Researcher: The target is a peptidoglycan-binding protein from Lacinutrix: MVRAKYQGVLDLGEKLKIQNGDVSEANGVLTVKGTAATQYEKNLLWDEIKAAGGENPSDIVADIAVADTSVFARHTVKSGETLGAIAKQYYGSAGKYNSIFKANTDILKNPDVIHPNQELIIPNL

The starting design is a 92-residue minibinder: MRERLRRARDLFYEIFDILDEMGLDANYLFDEVSNKFSEIYEEIENGGDVEGMLREFIREYVRRLREFVRRNVKDREKKRELMRLLEELERL

Predicted starting complex, target first:
Amino acid sequence: MVRAKYQGVLDLGEKLKIQNGDVSEANGVLTVKGTAATQYEKNLLWDEIKAAGGENPSDIVADIAVADTSVFARHTVKSGETLGAIAKQYYGSAGKYNSIFKANTDILKNPDVIHPNQELIIPNL
Amino acid sequence: MRERLRRARDLFYEIFDILDEMGLDANYLFDEVSNKFSEIYEEIENGGDVEGMLREFIREYVRRLREFVRRNVKDREKKRELMRLLEELERL
Repeated sequence: MVRAKYQGVLDLGEKLKIQNGDVSEANGVLTVKGTAATQYEKNLLWDEIKAAGGENPSDIVADIAVADTSVFARHTVKSGETLGAIAKQYYGSAGKYNSIFKANTDILKNPDVIHPNQELIIPNL
Repeated sequence: MRERLRRARDLFYEIFDILDEMGLDANYLFDEVSNKFSEIYEEIENGGDVEGMLREFIREYVRRLREFVRRNVKDREKKRELMRLLEELERL
């Protein structure tokens, strides 16, 4: 039924470890509630909702809070990444790399040198 | 050298941001440029001289980006802006 239509949303929520999750279905409408760790993860869930249901789906009601609104996301550096590539991933713009650098000066001394497994704060813009 | 690298990075990123905004897929070039910057900074960290490495890097990717822009960018104003940024890169 509607739960099957949005199973991808529910699966993503489990992958993202959404806190205090609640899922119910009544009268052909799926109601999902929970708390995403960051705004980026809330955005990922809404992207998945829209992929399944379109821009303004009438068969799902989502109430997703954000636990930590002081950051946009958190990122663990992968082998071969640059701050430009990370900025492109989270902001859609490589030129915004300096915002990430400034938020992480406790571990980054040079915006052009980052290492695998460093844990970065991705700030709100 | 540090200023040249910073300026080169900012110019390349601006070019790729413009291409992305236009919906043009230059991700393969972005990945190669990003990898090259990583190589150059690793060489600097190891105490190496990167002058020739930077010159060849800029020349190669300016050439390839000019070709990409000539083939794919239809908007005359955007093409002119992209070519101006590429010329600025070339002068570094």

How does it sit?

Modeller: Two of its helices face the target. On helix 1, Arg9 and Asp10 hydrogen-bond to target Tyr97, Tyr13 lies against that same residue, Asp17 meets the target's Ser93 to Gly95 loop, and Asp20 pairs with target Lys88. On helix 2, Asn27 and Phe30 also reach Lys88, while Tyr41 meets target Asp112 and Val113. All structures and binding changes here are computed, with none measured.

Researcher: The first design puts alanine in place of the binder's Asn35, which grazes target Gly80 from helix 2. Is that likely to harm binding?

Modeller: No, it is predicted to be neutral, and the start remains our baseline. Ala35 makes no lasting contact, and the asparagine probably contributes little.

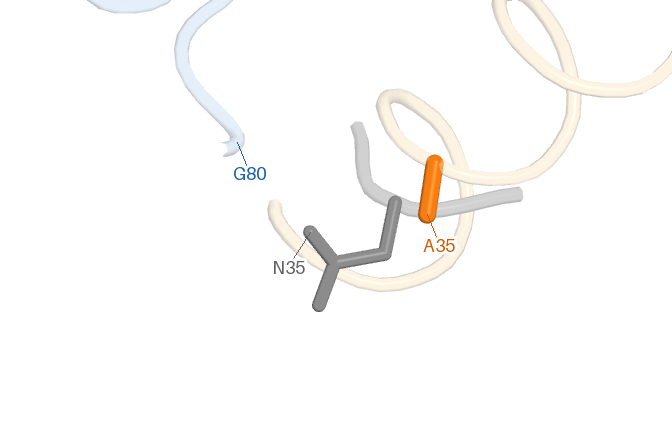
Alanine in place of Asn35 near target Gly80, with the old side chain gray, the new one orange and the target blue. These views use one predicted model apiece and draw its polar contacts as dashes; the text counts only contacts that most of the models share.

Researcher: Ser38, on helix 2, only brushes target Gly80 and Thr82. Does leucine in its place bring stronger binding?

Modeller: Yes, much stronger binding is predicted, and this becomes the baseline. Leu38 settles against both residues. Its larger, nonpolar side chain probably buries loop surface that serine can hardly reach.

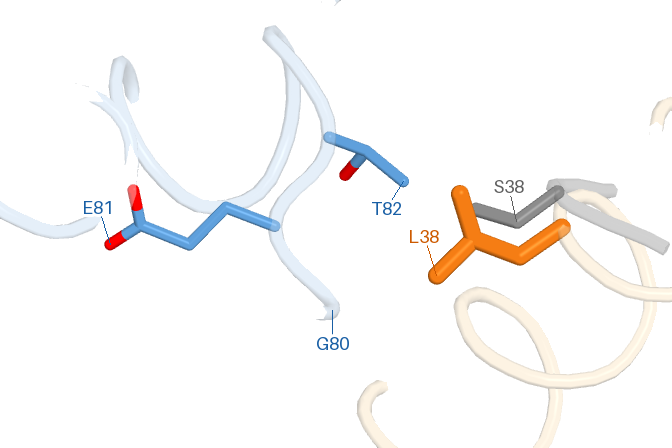
Leucine in place of Ser38, with target Gly80, Glu81 and Thr82.

Researcher: Does phenylalanine in place of Tyr41, which leans on target Asp112 and hydrogen-bonds to it, reduce affinity?

Modeller: No, predicted affinity seems steady, and the baseline stays. The ring keeps its contact without the hydroxyl's bond. Binder Arg6 gains a salt bridge to Asp112, while Arg9 loses its hydrogen bond to target Tyr97, so the changes may balance.

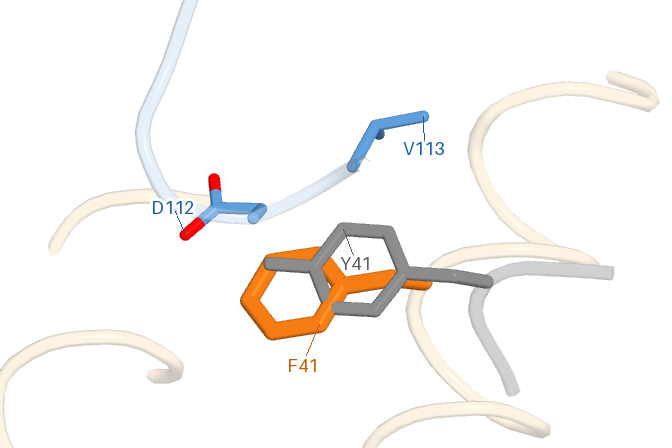
Phenylalanine in place of Tyr41, with target Asp112 and Val113.

Researcher: Next come alanine in place of Arg9 and histidine in place of both Tyr13 and Asn35. Arg9 bonds to target Tyr97 and Asp112, Tyr13 covers target Gly84, Ala94, Gly95 and Tyr97, and Asn35 has no stable partner. Is harm likely?

Modeller: Yes, severe harm is predicted, and the binder cannot be placed reliably. Losing the arginine's charge and the tyrosine's broad ring could explain it, though their effects can't be separated.

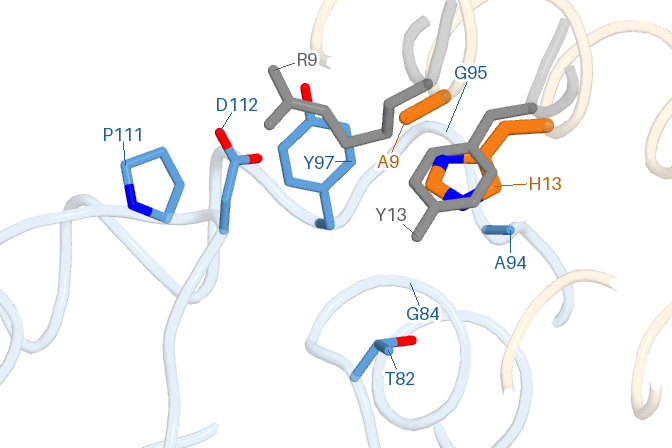
Histidine in place of Tyr13 and alanine in place of Arg9, near target Ala94, Tyr97 and Asp112.

Researcher: Take valine in place of Leu5, with arginine in place of both Leu38 and Glu67. Only Leu38 touches the target, at Gly80 and Thr82. Does binding strengthen?

Modeller: No, modelled binding weakens greatly. Arg38 merely skims those residues, although binder Ser34 gains a hydrogen bond to Thr82. Lost leucine packing is a plausible cause, but the other mutations could affect the binder's fold.

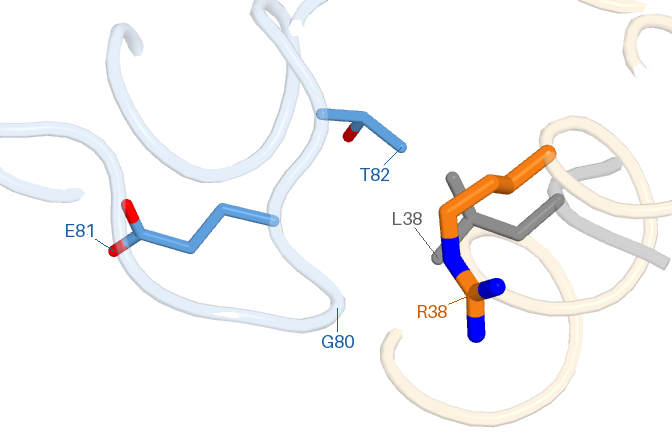
Arginine in place of Leu38, with target Gly80, Glu81 and Thr82.

Researcher: Does arginine in place of Lys74, a binder loop residue with no lasting target contact, lower affinity?

Modeller: No, computed affinity holds level, and lysine stays. Arg74 keeps the charge and is also off the interface, which probably explains it.

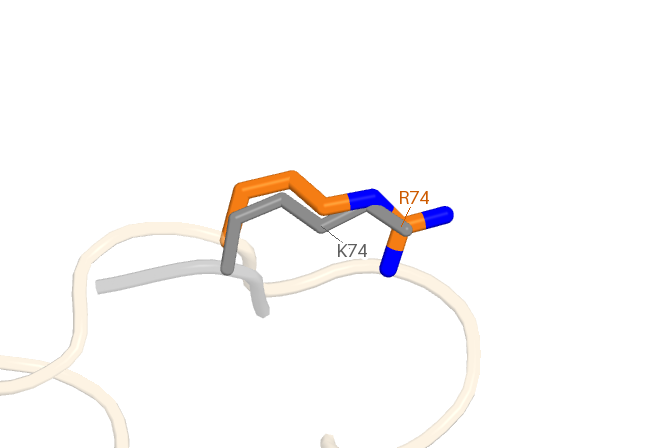
Arginine in place of Lys74, with no target residue close enough to draw.

Researcher: Is glutamate in place of Arg59, on helix 3 and clear of the target, likely to hurt?

Modeller: No, the prediction is neutral, leaving the baseline unchanged. Glu59 finds no target partner either, so the charge reversal is presumably too remote to matter.

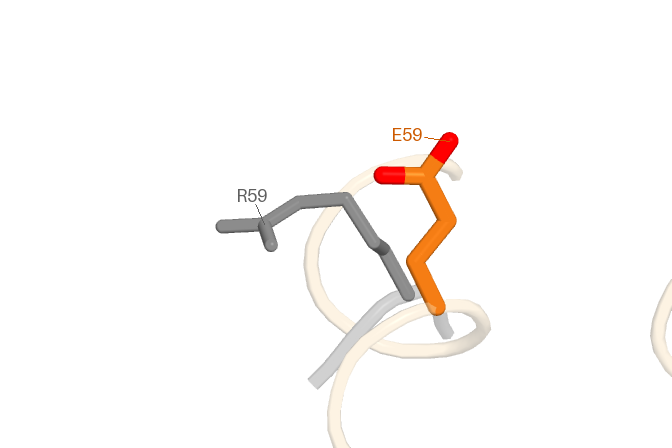
Glutamate in place of Arg59, with no target residue in range.

Researcher: On helix 2, Phe30 rests on target Ala85, Lys88 and Ala94, Leu38 covers target Gly80 and Thr82, and Glu45 grazes target Val113. Do leucine in place of Phe30, phenylalanine in place of Leu38 and tyrosine in place of Glu45 strengthen binding?

Modeller: No, predicted binding is far weaker, with no dependable arrangement to read contacts from. Leucine may fail to fill the space under the Phe30 ring, but that is a guess among three mutations.

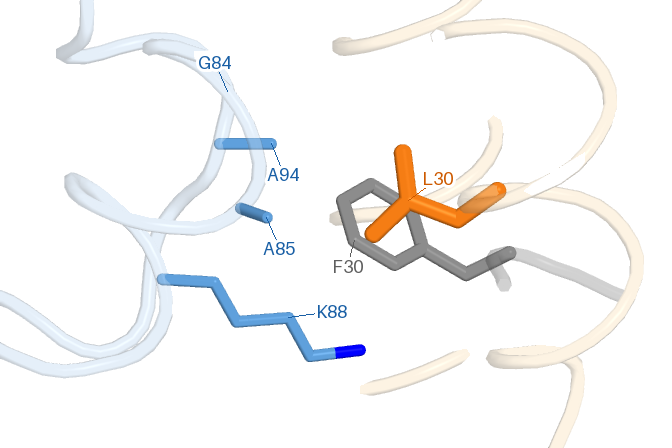
Leucine in place of Phe30, with target Gly84, Ala85, Lys88 and Ala94.

Researcher: Now consider lysine in place of Arg9, alanine in place of Asp20 and phenylalanine in place of Leu38. On the target, Arg9 holds Tyr97 and Asp112, Asp20 pairs with Lys88, and Leu38 meets Gly80 and Thr82. Does affinity drop?

Modeller: Yes, it seems to decrease in the prediction. Lys9 keeps the Asp112 salt bridge but not the Tyr97 hydrogen bond, Ala20 loses Lys88, and Phe38 rests only on Gly80. New links from binder Arg6 to Asp112 and binder Ser34 to Thr82 apparently don't compensate.

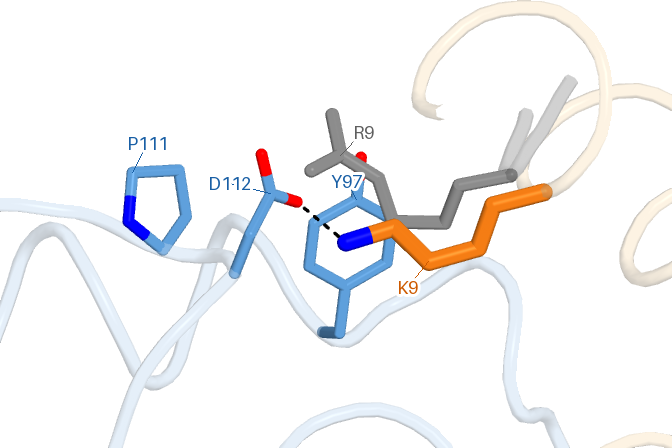
Lysine in place of Arg9, with target Tyr97, Pro111 and Asp112.

Researcher: What about tyrosine in place of Arg9, asparagine in place of Tyr13 and leucine in place of Phe30? The first two originals share target Tyr97, and the last two share target Ala94. Is that likely to be harmful?

Modeller: Yes, it is expected to be very harmful, and no trustworthy complex emerges. Removing two rings and a salt bridge together probably strips too much from the interface.

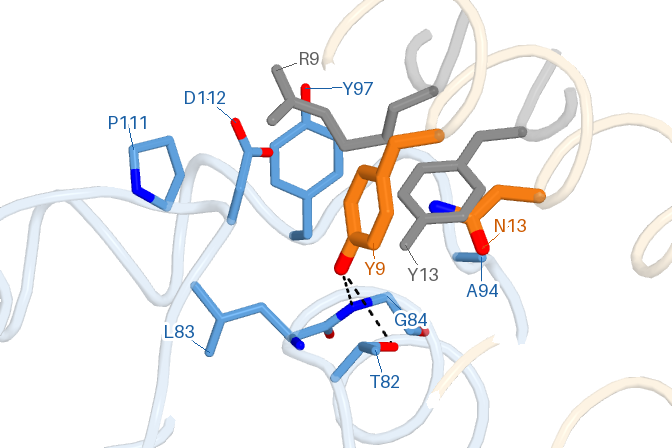
Tyrosine in place of Arg9 and asparagine in place of Tyr13, near target Gly84, Tyr97 and Asp112.

Researcher: Suppose we have tryptophan in place of Phe30 and lysine in place of both Tyr13 and Leu38. That alters both rings around target Ala94 and the contact with target Gly80 and Thr82. Is binding stronger?

Modeller: No, computed binding weakens sharply, and the binder's position is uncertain. Burying charged lysines where uncharged side chains sit may be costly, while tryptophan's share is unclear.

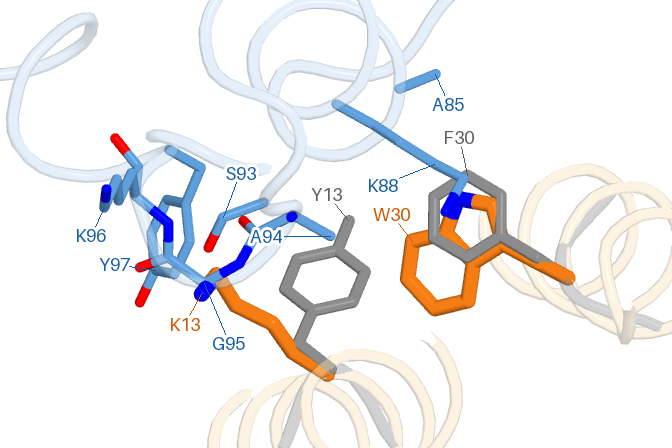
Tryptophan in place of Phe30 and lysine in place of Tyr13, overlaid on the baseline pose near target Lys88, Ala94 and Tyr97.

Researcher: Binder Arg9 bonds to target Tyr97 and Asp112, Asn27 bonds to target Lys88, and Glu45 brushes target Val113. Does glutamine in place of both Arg9 and Asn27, with arginine in place of Glu45, reduce affinity?

Modeller: Yes, predicted affinity falls. Gln9 hardly reaches Asp112, Gln27 only skims Lys88, and Arg45 has no regular contact. Binder Arg6 picks up target Pro111 and Asp112, but the lost polar bonds probably outweigh that.

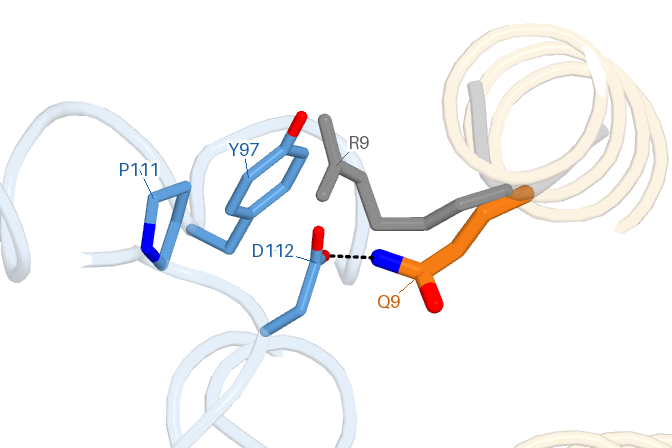
Glutamine in place of Arg9, with target Tyr97, Pro111 and Asp112.

Researcher: Are serine in place of Arg9, glutamate in place of Asp10 and arginine in place of Tyr13 likely to do harm? All three originals contact target Tyr97.

Modeller: Yes, the predicted harm is large, with no convincing bound structure. Disturbing three partners of Tyr97 at once is a likely reason, though none can be singled out.

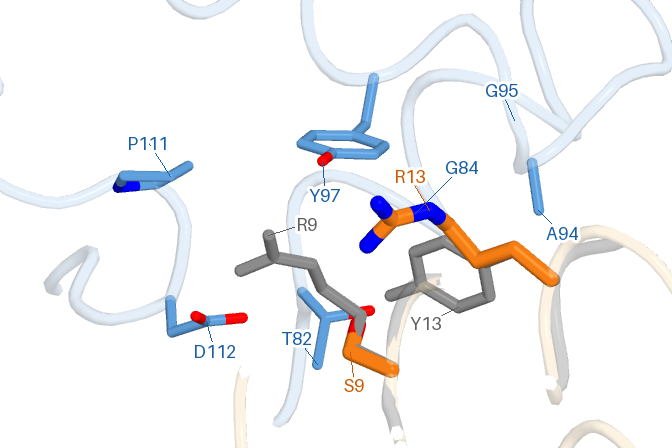
Arginine in place of Tyr13 and serine in place of Arg9, overlaid on the baseline pose near target Ala94, Tyr97 and Asp112.

Researcher: Binder Asp17 hydrogen-bonds to target Ser93 and the backbone of Ala94 and Gly95. Does serine in its place improve binding?

Modeller: No, this mutation alone greatly weakens predicted binding and leaves the placement unresolved. A carboxylate can accept several hydrogen bonds from a loop, and the shorter, neutral serine probably cannot reproduce that grip.

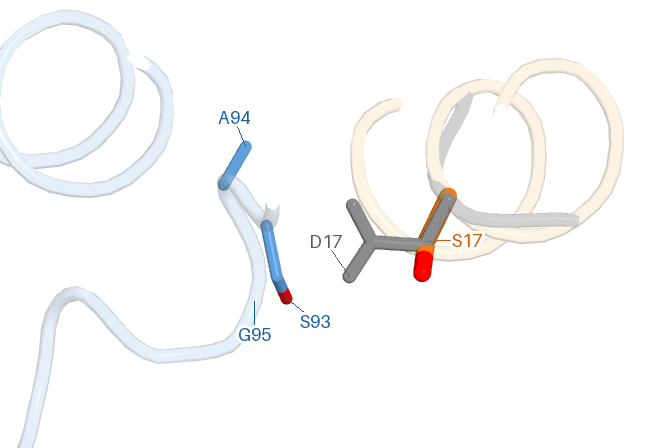
Serine in place of Asp17, overlaid on the baseline pose beside target Ser93, Ala94 and Gly95.

Researcher: Does lysine in place of Arg9, the partner of target Tyr97 and Asp112, reduce affinity on its own?

Modeller: No, modelled affinity seems steady, and the baseline keeps arginine. Lys9 loses the hydrogen bond but still lies against Tyr97 and pairs with Asp112, joined there by binder Arg6. A long, positive side chain seems sufficient. The earlier loss with Lys9 therefore probably involves Ala20 or Phe38.

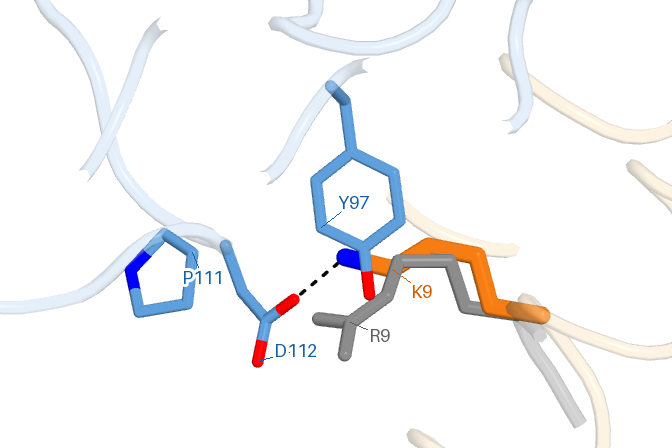
Lysine in place of Arg9, beside target Tyr97, Pro111 and Asp112.

Researcher: Is tyrosine in place of Asn27, which hydrogen-bonds to target Lys88, likely to be damaging?

Modeller: Yes, very damaging in the prediction. There is no reliable complex to inspect, but the bulky ring may not fit where the small amide meets the lysine.

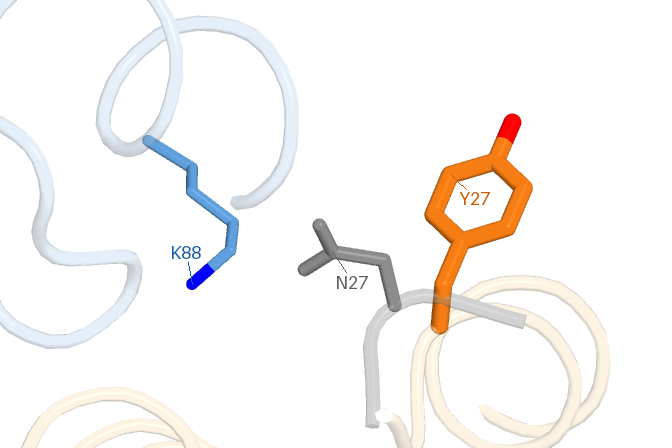
Tyrosine in place of Asn27, with target Lys88.

Researcher: On helix 2, Ser34 grazes target Thr82, Phe37 has no lasting target contact, and Tyr41 bonds to target Asp112. Do aspartate in place of Ser34, leucine in place of Phe37 and phenylalanine in place of Tyr41 bring stronger binding?

Modeller: Yes, stronger binding is predicted, and all three join Leu38 in the baseline. Asp34 sits against Thr82 and hydrogen-bonds to it, Leu37 stays off the target, and Phe41 rests on Asp112. Binder Arg2 and Arg6 gain salt bridges to Asp112, while Arg9 loses its packing there. Since Phe41 alone is neutral, the Thr82 bond is an appealing explanation, but it isn't isolated.

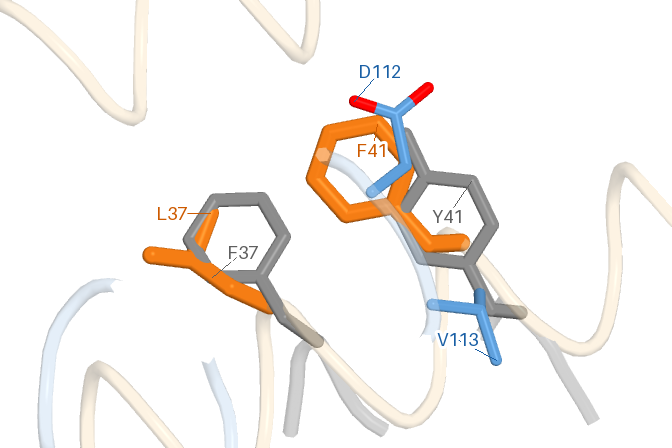
Phenylalanine in place of Tyr41 and leucine in place of Phe37, with target Asp112 and Val113.

Researcher: Leu38 now touches target Gly80, Thr82 and Val113. Does phenylalanine in its place cost affinity?

Modeller: No, computed affinity is about the same, and leucine stays. Phe38 covers Gly80 and Thr82 but not Val113. Binder Glu42 also loses Val113, and Arg9 loses a hydrogen bond to the target's Pro111 backbone. Either nonpolar side chain seems to cover enough of the loop.

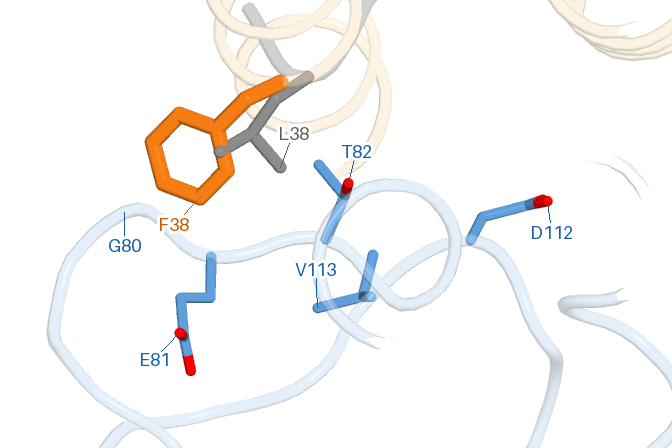
Phenylalanine in place of Leu38, near target Gly80, Thr82 and Val113.

Researcher: Consider tryptophan in place of Phe30, asparagine in place of Phe41 and leucine in place of Glu45. On the target, the first original meets Ala85, Lys88 and Ala94, the second Asp112 and the third Val113. Is harm likely?

Modeller: Yes, binding is predicted to suffer. Trp30 adds target Gly84, Asn41 bonds to the Asp112 backbone, and Leu45 keeps Val113. However, binder Arg2, Arg9 and Asn27 lose their bonds to target Asp112, Pro111 and Lys88, respectively. Those losses and the missing ring at 41 may outweigh the gains.

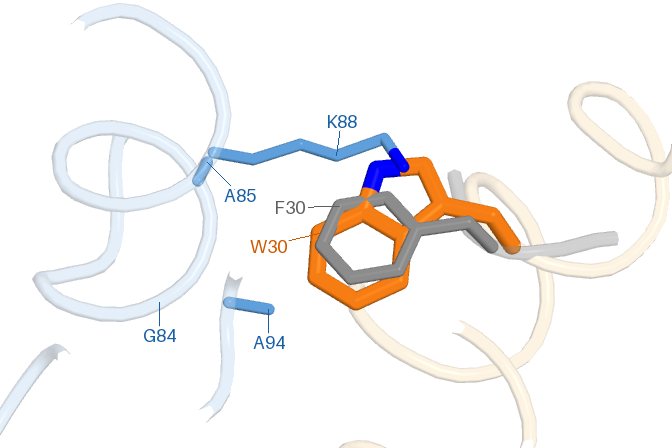
Tryptophan in place of Phe30, with target Gly84, Ala85, Lys88 and Ala94.

Researcher: Which design is best overall?

Modeller: The one carrying Asp34, Leu37, Leu38 and Phe41. It has a confidently modelled interface and is predicted to bind far better than the start: MRERLRRARDLFYEIFDILDEMGLDANYLFDEVDNKLLEIFEEIENGGDVEGMLREFIREYVRRLREFVRRNVKDREKKRELMRLLEELERL

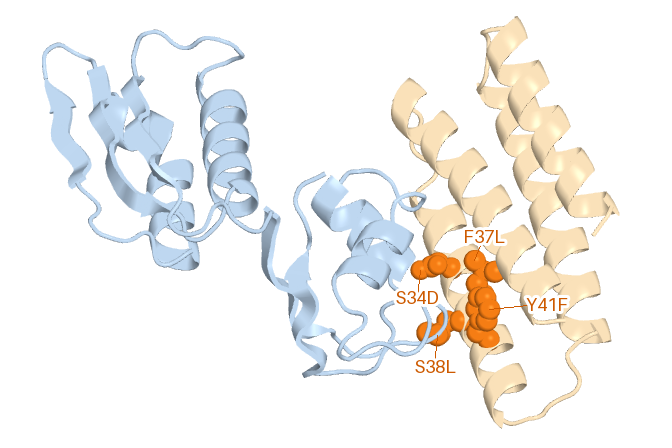
The final complex, with the target pale blue, the binder pale orange and side chains that differ from the start as orange spheres.

Researcher: So what does this target want from a binder?

Modeller: On helix 1, the predictions favor aspartate at 17 for the target's Ser93 to Gly95 loop, and arginine or lysine at 9 for target Tyr97 and Asp112. They also favor keeping the rings of Tyr13 and Phe30 around target Ala94, although that evidence comes from combined mutations. Target Lys88 appears to suit the small, polar Asn27 and probably the charge of Asp20.

Further along helix 2, the clearest predicted gain is a large nonpolar side chain at 38 over target Gly80 and Thr82, with leucine and phenylalanine comparable. Either tyrosine or phenylalanine serves at 41, and Asp34 is favored in company with Leu37 and Phe41. The predictions argue against serine at 17 and a bulky ring at 27, and less directly against positive charge at 38 or losing it at 9.